# Side-chain swaps in a minibinder against CutA

The target is the bacterial divalent-cation tolerance protein CutA.

Target sequence: MKASGRNRVVLVMCGTLTEGRRIARRVVSDRLAACVNIVLSPAESFYTWKGKLERAREYLLVMKTAAKHLAELENEVQRLHSHEVPEFIALPITEGSKKYLSWLEESVTKTSKRRK

Starting binder sequence: NENEKEFESYALELRMISEDIEEAKRDLAEAKKNGASERRIKMLERDLRLTIEMFIEISGFLAEAAEKVKKQ

Co-folded model of the target and the binder:
Amino acid sequence: MKASGRNRVVLVMCGTLTEGRRIARRVVSDRLAACVNIVLSPAESFYTWKGKLERAREYLLVMKTAAKHLAELENEVQRLHSHEVPEFIALPITEGSKKYLSWLEESVTKTSKRRK
Amino acid sequence: NENEKEFESYALELRMISEDIEEAKRDLAEAKKNGASERRIKMLERDLRLTIEMFIEISGFLAEAAEKVKKQ
């Protein structure tokens, strides 16, 4: 195991699989995330919105990226998300296998650009 | 070579986005048929619109990649 202070797991909820794929495809292609997992079974979300208890079906995205990309990643997720206030939560990756963390870090290193 | 790989990558991506467009269209149609809430219909309409916008954007990248292949 290798200690890591530079990497994050990001959790995002999407209202449809189509939304999840749209976001995942873009952020991986632009090297804003090394990997996005989409949990294909929906979750039920309960929350209060404007004083009313809401229940919704949502899909969980688990993203892995470097902390330095979080601001750009959040902006891109916000742009592509169909909800007013998308859930975007980042957690530190405290440890990971050496080979995996090296791959993660390399995967979000910008060596050629689709973006301007 | 790299230019041909880039072209093929965009072509594959467009095929996958095309499938997502069709799924988003089906989801919207089913929601309307089943009397879903206005909030859900608006979300699905936005979902479809954003997916089509991405298709258009990647189509532009494909055209640029095709020009690179033709000029090498």
């Amino acid at each position: 195991m290798k200690a890591s202070g530079r990497n994050r797991v990001v959790l995002v909820m999407c209202g449809t699989l189509t939304e999840g794929r749209r976001i995942a495809r873009r952020v991986v292609s632009d090297r804003l995330a090394a990997c996005v997992n989409i949990v294909l079974s929906p979750a039920e979300s309960f929350y209060t919105w404007k004083g009313k208890l809401e229940r919704a079906r949502e899909y969980l995205l688990v993203m892995k990226t470097a902390a330095k990309h979080l601001a750009e990643l959040e902006n891109e997720v916000q742009r592509l998300h169909s909800h007013e206030v998308p859930e975007f939560i980042a957690l530190p990756i405290t440890e990971g296998s050496k080979k995996y963390l090296s791959w993660l870090e390399e995967s979000v290193t910008k060596t050629s650009k689709r973006r301007k | 070579n790299e230019n041909e790989k880039e072209f093929e990558s965009y072509a594959l991506e467009l095929r996958m986005i095309s499938e997502d467009i069709e799924e988003a269209k089906r989801d919207l149609a089913e929601a309307k048929k089943n009397g879903a809430s206005e909030r859900r219909i608006k979300m699905l309409e936005r979902d479809l619109r954003l997916t089509i916008e991405m298709f258009i954007e990647i189509s532009g990248f494909l055209a640029e990649a095709a020009e690179k292949v033709k000029k090498q």

All structures and binding outcomes below are predictions from modeled complexes, and none has been measured.

(1) Applied to the starting binder, which is the first reference, Arg39Lys + Phe61Lys is predicted to be neutral for binding. Both sites lie on binder helix 2. Arg39 only grazes target Tyr47, Trp49 and Glu54, and lysine still grazes the aromatic pair. Position 61 trades a faint contact with target Arg114 for one with Lys116. The reference is unchanged.

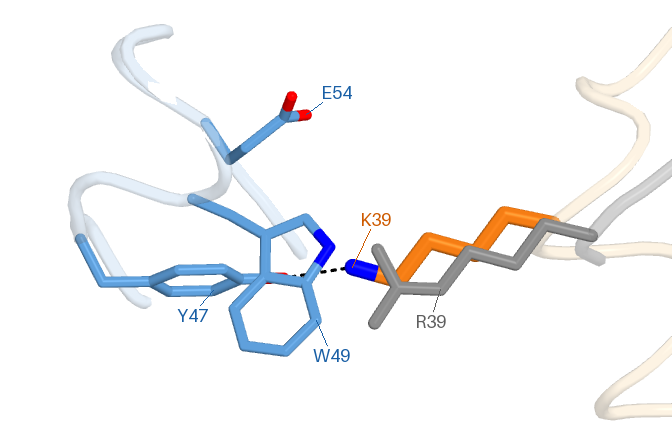
Binder Arg39Lys near target Tyr47, Trp49 and Glu54, with the old side chain gray, the new one orange and target residues blue. These views use one predicted model apiece and draw its polar contacts as dashes; the text goes by what most predictions agree on, which may be fewer bonds.

(2) The Tyr10Glu + Asp47Phe change decreases predicted affinity and is discarded. In the reference, Tyr10 on helix 1 rests against target Arg114, while Asp47 on helix 2 hydrogen-bonds to target Thr16 and forms a salt bridge with Arg22. The mutant cannot be placed reliably. Phenylalanine can supply neither polar interaction, although either swap could be responsible.

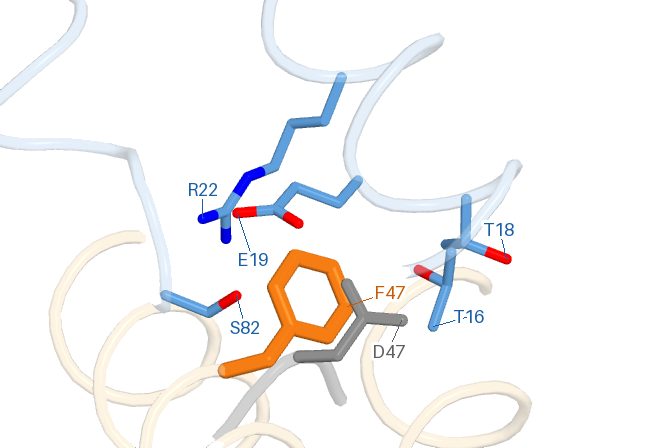
Binder Asp47Phe with target Thr16, Thr18, Glu19, Arg22 and Ser82.

(3) In the model, Arg39Met + Thr51Gln leaves the binder about as sticky as before. Met39 packs against target Glu54. Thr51 had hydrogen-bonded to target Arg22, whereas glutamine lies against that arginine and bonds to the Thr18 backbone. Target Arg26 switches its salt bridge from binder Glu57 to Glu13. The exchanges appear to balance, and the reference stands.

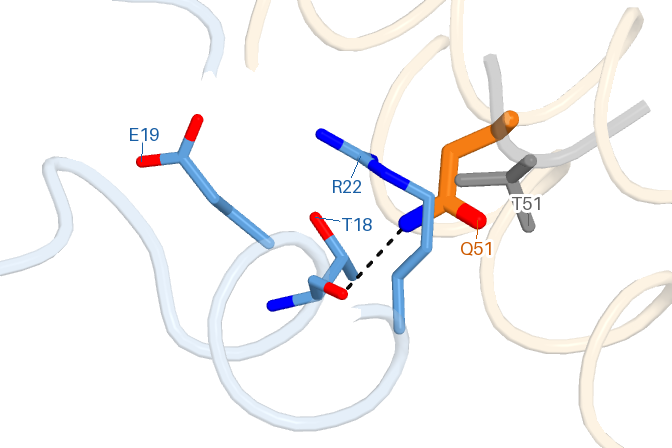
Binder Thr51Gln with target Thr18, Glu19 and Arg22.

(4) The predicted interaction of Ala24Met + Leu44Lys loses strength against the reference. Ala24 on helix 1 and Leu44 on helix 2 lightly touch target Thr18 and Thr16, respectively. Longer side chains might crowd this region, but the mutant has no dependable pose to show it. Neither swap is kept.

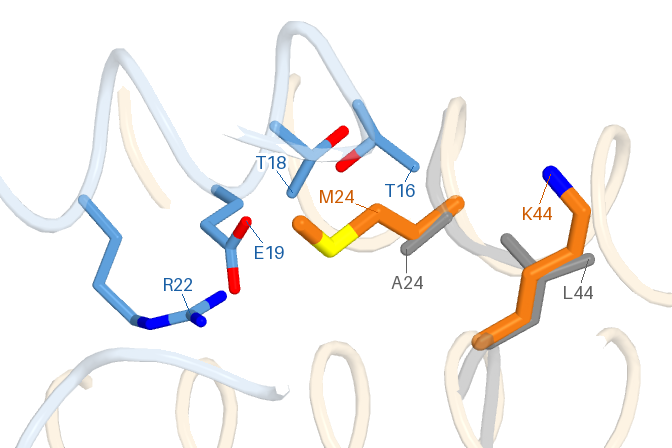
Binder Ala24Met + Leu44Lys laid onto the reference pose, with target Thr16, Thr18, Glu19 and Arg22.

(5) Asp20Asn + Phe61Trp is predicted to be detrimental to binding and is dropped. Asp20 on helix 1 forms salt bridges with target Arg21 and Arg25, whereas Phe61 only brushes Arg114. The mutant's placement is uncertain. Losing the charge at position 20 is a plausible cause, though the tryptophan may contribute.

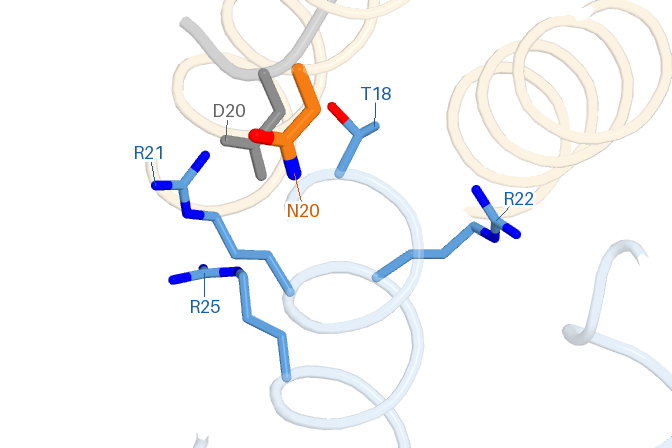
Binder Asp20Asn with target Thr18, Arg21, Arg22 and Arg25.

(6) Within the binder, Asp47Tyr + Thr51Ser lowers computed affinity. Both original residues pack against target Thr18 and make polar contacts with Arg22. No well-defined complex emerges, and the reference is retained. As in mutant 2, an aromatic ring replaces the carboxylate, suggesting that this polar site prefers a small acid.

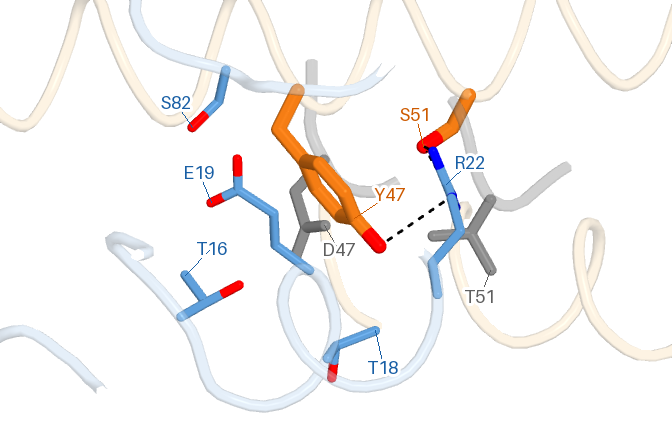
Binder Asp47Tyr + Thr51Ser with target Thr16, Thr18, Glu19, Arg22 and Ser82.

(7) Glu23Ile + Arg39Lys is expected to make the binder neither appreciably more nor less sticky. Isoleucine gives up the salt bridge from Glu23 on helix 1 to target Arg21, and Lys39 again skims target Tyr47 and Trp49. That bridge seems dispensable in this background. The swaps are not carried forward.

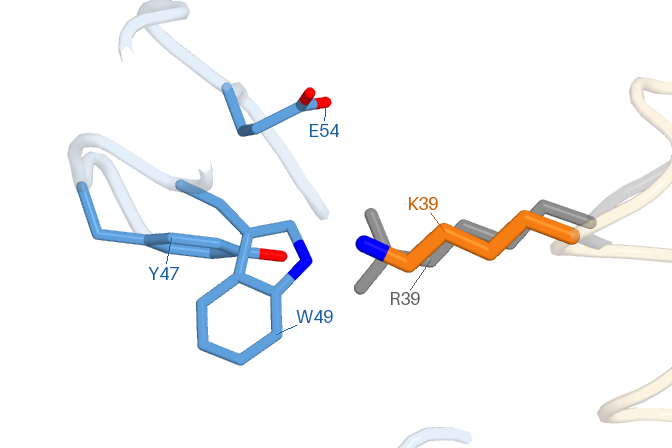
Binder Arg39Lys with target Tyr47, Trp49 and Glu54.

(8) The modeled interaction of Tyr10Ile + Leu50Trp is weaker than that of the reference, which stays. Tyr10 packs against target Arg114, and Leu50, midway along helix 2, against target Arg22. Tryptophan may fit poorly there, but without a trustworthy pose the cause remains open.

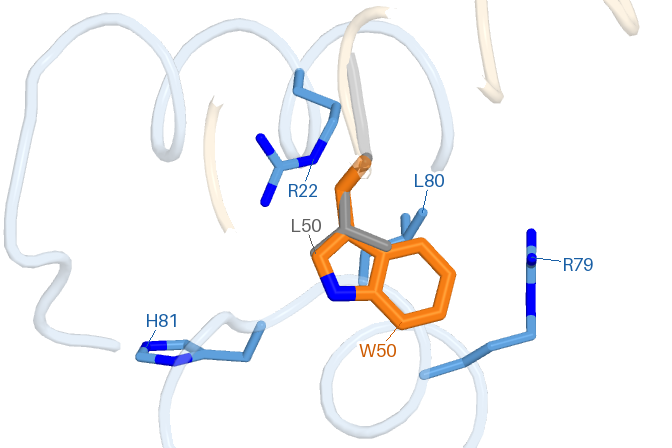
Binder Leu50Trp with target Arg22, Arg79, Leu80 and His81.

(9) Applied to this binder, Arg15Ser + Leu50Asn + Thr51Leu is predicted to impair binding and is set aside. Arg15 has no persistent target contact, while Leu50 packs against target Arg22 and Thr51 hydrogen-bonds to it. Reversing their nonpolar and polar characters may disturb that arrangement, although the mutant's binding mode is unresolved.

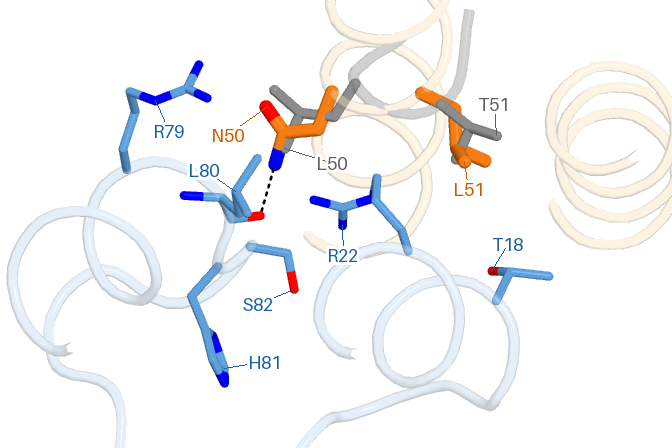
Binder Leu50Asn + Thr51Leu with target Thr18, Arg22 and Arg79 through Ser82.

(10) The Met43Tyr + Glu57Trp + Phe61Glu change increases predicted affinity, and this mutant becomes the reference. Met43 on helix 2 lay against target Gly15, Thr16, Ser82 and His83. Tyrosine keeps most of that loop packing and adds hydrogen bonds to the target's Gly15 backbone and Glu19. Trp57 and Glu61 make no lasting contact, and target Arg26 pairs with binder Glu13 in place of Glu57. A ring tipped with a hydroxyl seems well suited to these loops, but no mutant isolates its contribution.

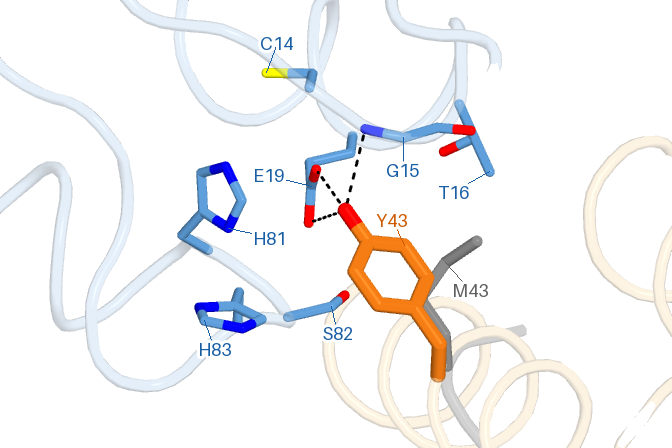
Binder Met43Tyr with target Gly15, Thr16, Glu19, Ser82 and His83.

(11) As modeled, Ala24Val + Leu50Asn + Glu61Lys renders the binder less sticky and is not kept. Val24 gains packing against target Thr18, and position 61 remains disengaged. Asn50 exchanges leucine's packing against target Arg22 for a hydrogen bond to Ser82, and binder Asp47 loses its backbone hydrogen bond with Arg22. A looser hold on that arginine may outweigh the new contacts.

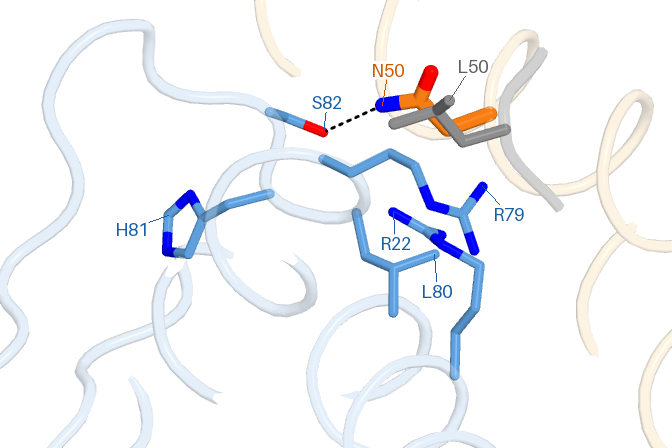
Binder Leu50Asn with target Arg22 and Arg79 through Ser82.

(12) The predicted interaction of Met54Glu + Trp57Glu gains strength, making this mutant the reference. Met54 on helix 2 packed against target Arg22 and Arg26. Glutamate still lies against Arg22 and adds a salt bridge to Arg25, while the restored binder Glu57 pairs again with Arg26. Binder Ile17 replaces Met16 against target Arg25. The added acids plausibly complement this arginine-rich target helix, though their effects cannot be separated.

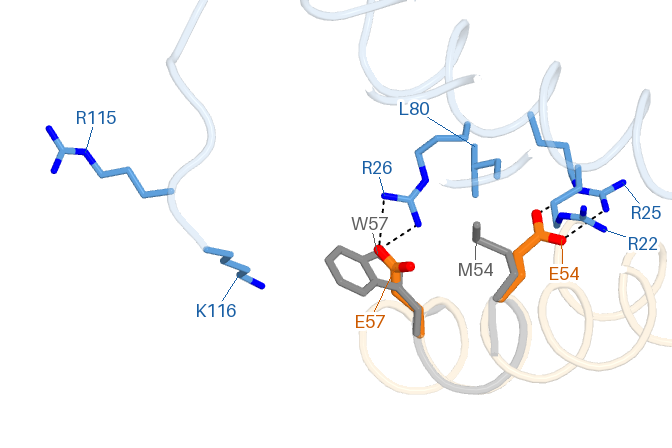
Binder Met54Glu + Trp57Glu with target Arg22, Arg25, Arg26, Leu80, Arg115 and Lys116.

(13) Arg46Lys + Glu61Leu is predicted to benefit binding, and both swaps enter the reference. Lys46 on helix 2 keeps arginine's packing against target Ser82 but loses its hydrogen bond to the His81 backbone. Leu61 settles against target Arg114, which glutamate only grazed, and binder Glu57 gains packing against Arg115. Closer contact with the target's C-terminal tail may explain the gain, though neither swap is tested alone.

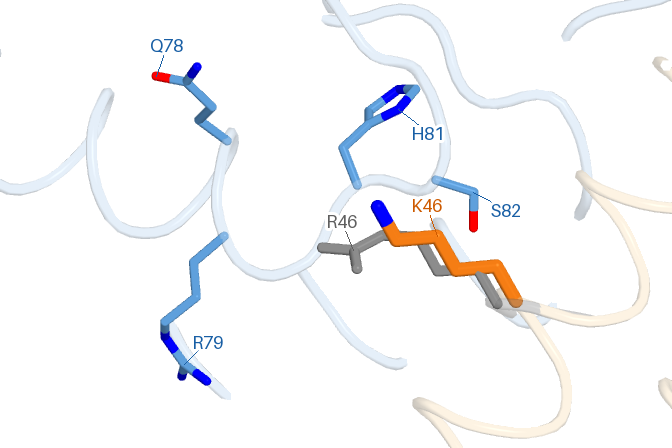
Binder Arg46Lys with target Gln78, Arg79, His81 and Ser82.

(14) Within the binder, Glu13Leu + Ile17Leu + Glu54Ala sharply decreases predicted affinity and is rejected. The salt bridges from Glu13 to target Arg114 and from Glu54 to target Arg25 disappear, and Leu17 scarcely reaches Arg25, where isoleucine had packed. Binder Tyr10, Glu57 and Leu61 also lose their packing against the target's tail. Lost charge pairing and lost packing probably act together.

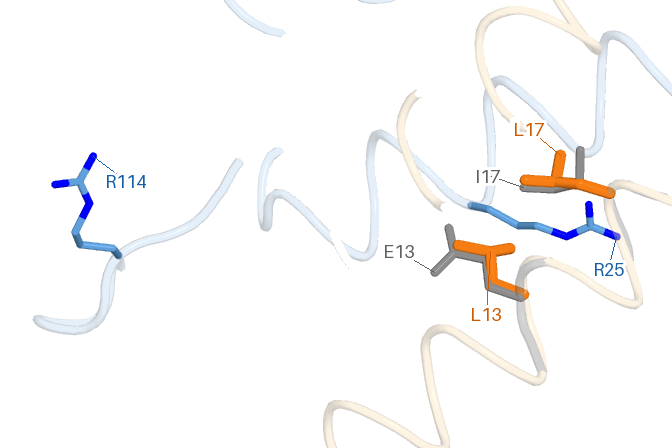
Binder Glu13Leu + Ile17Leu with target Arg25 and Arg114.

(15) In the model, Asp20Glu + Leu61Gly renders the binder far less sticky, so the reference stands. Glu20 preserves the salt bridges to target Arg21 and Arg25, but contacts around Thr18 rearrange, and its hydrogen bond with binder Asp47 is lost. Gly61 gives up the packing against target Arg114 and may also destabilize helix 2. Either swap could account for the loss.

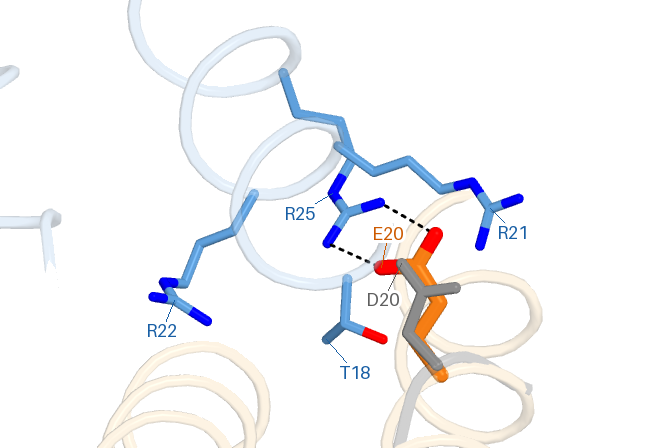
Binder Asp20Glu with target Thr18, Arg21, Arg22 and Arg25.

(16) The computed interaction of Glu13Asp + Asp20Glu + Glu23Gln is much weaker than that of the reference, and the swaps are discarded. The shorter Asp13 no longer bridges to target Arg114. Glu20 keeps its salt bridge to target Arg25 but not to Arg21, and Gln23 loses hold of Arg21 as well. Even conservative swaps appear costly when together they alter the reach and charge of these helix 1 acids.

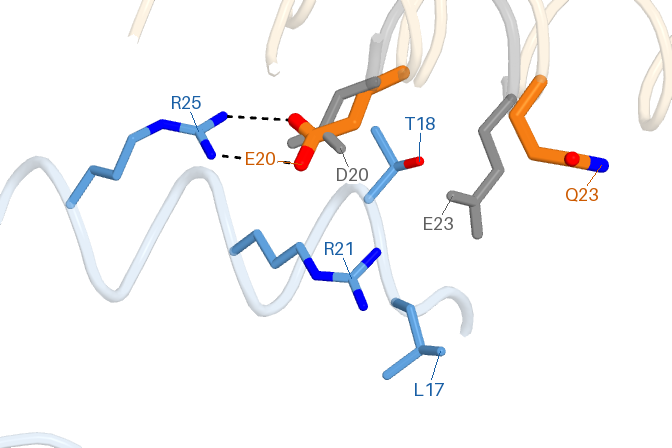
Binder Asp20Glu + Glu23Gln with target Leu17, Thr18, Arg21 and Arg25.

(17) Arg39Lys + Glu54Asp + Leu61Phe is predicted to be detrimental to binding and is not adopted. Lys39 loses the packing that arginine now makes against target Trp49, and binder Ile17 no longer packs against Arg25. However, Asp54 bridges to both target Arg25 and Arg26, and Phe61 still rests on Arg114. The contacts do not clearly explain the decline.

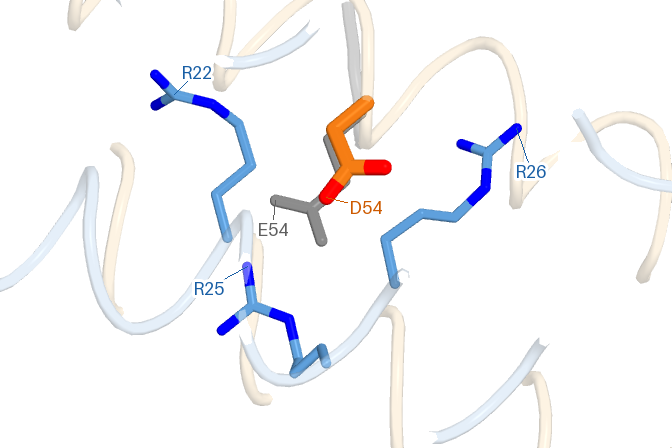
Binder Glu54Asp with target Arg22, Arg25 and Arg26.

(18) The Glu23Trp + Leu50Val change greatly reduces predicted affinity, leaving the reference in place. Trp23 forfeits the salt bridge to target Arg21, while Val50 still contacts Arg22. Binder Tyr43 loses packing against target Glu19 and His83, and binder Arg40 loses its hydrogen bond to the Gly15 backbone. Since mutant 7 tolerates losing the same bridge, tryptophan's bulk or valine's shorter, branched shape may matter more than charge.

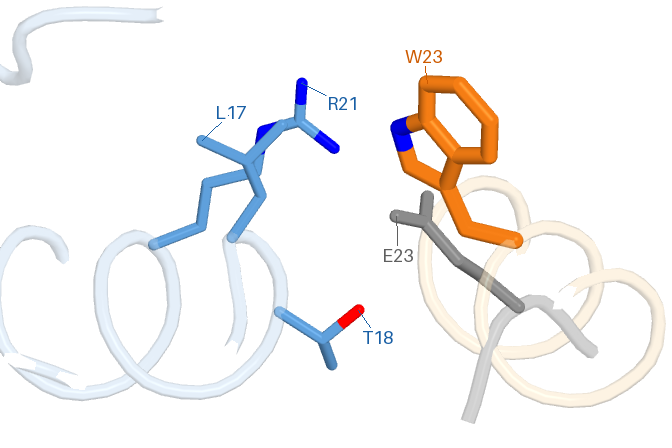
Binder Glu23Trp with target Leu17, Thr18 and Arg21.

(19) Tyr10Glu + Leu50Glu is expected to make the binder much less sticky and is dropped. Glu10 replaces tyrosine's packing against target Arg114 with a salt bridge, and Glu50 lies against target Arg22, as leucine did, without forming one. These contacts do not account for so large a loss, though both positions may need nonpolar surface more than charge.

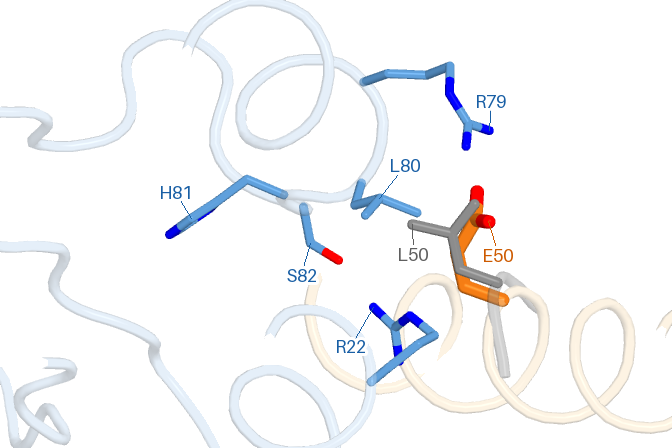
Binder Leu50Glu with target Arg22 and Arg79 through Ser82.

The best design overall is mutant 13, which is predicted to bind far better than the starting binder. It carries Met43Tyr + Arg46Lys + Met54Glu + Phe61Leu, with position 57 returned to glutamate.

Final binder sequence: NENEKEFESYALELRMISEDIEEAKRDLAEAKKNGASERRIKYLEKDLRLTIEEFIEISGLLAEAAEKVKKQ

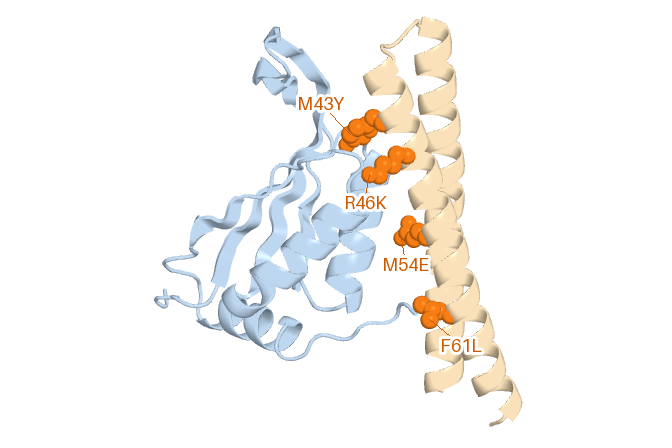
The final complex, with the target pale blue, the binder pale orange and side chains that differ from the start as orange spheres.

Against CutA, the predictions favor a binder that meets the target's arginines with acids of suitable length. Binder Asp20 pairs with target Arg21 and Arg25, and in the same way Asp47 pairs with Arg22, Glu54 with Arg25, Glu57 with Arg26, and Glu13 with Arg114. They also favor nonpolar packing along those arginines, with binder Tyr10 and Leu61 on Arg114, Ile17 on Arg25, and Leu50 on Arg22. At binder position 43, the preferred side chain is a tyrosine that both packs and hydrogen-bonds at the target's Gly15 and Ser82 loops. Binder positions 23, 39 and 51 accept some swaps, at least in the starting background.

The predictions disfavor aromatic rings at binder position 47, a longer or uncharged residue at 20, a shorter or nonpolar one at 13, tryptophan at 23, glycine at 61, and every tested replacement of Tyr10 or Leu50, including glutamate despite the neighboring target arginines. Each of these preferences is inferred from swaps made in combination.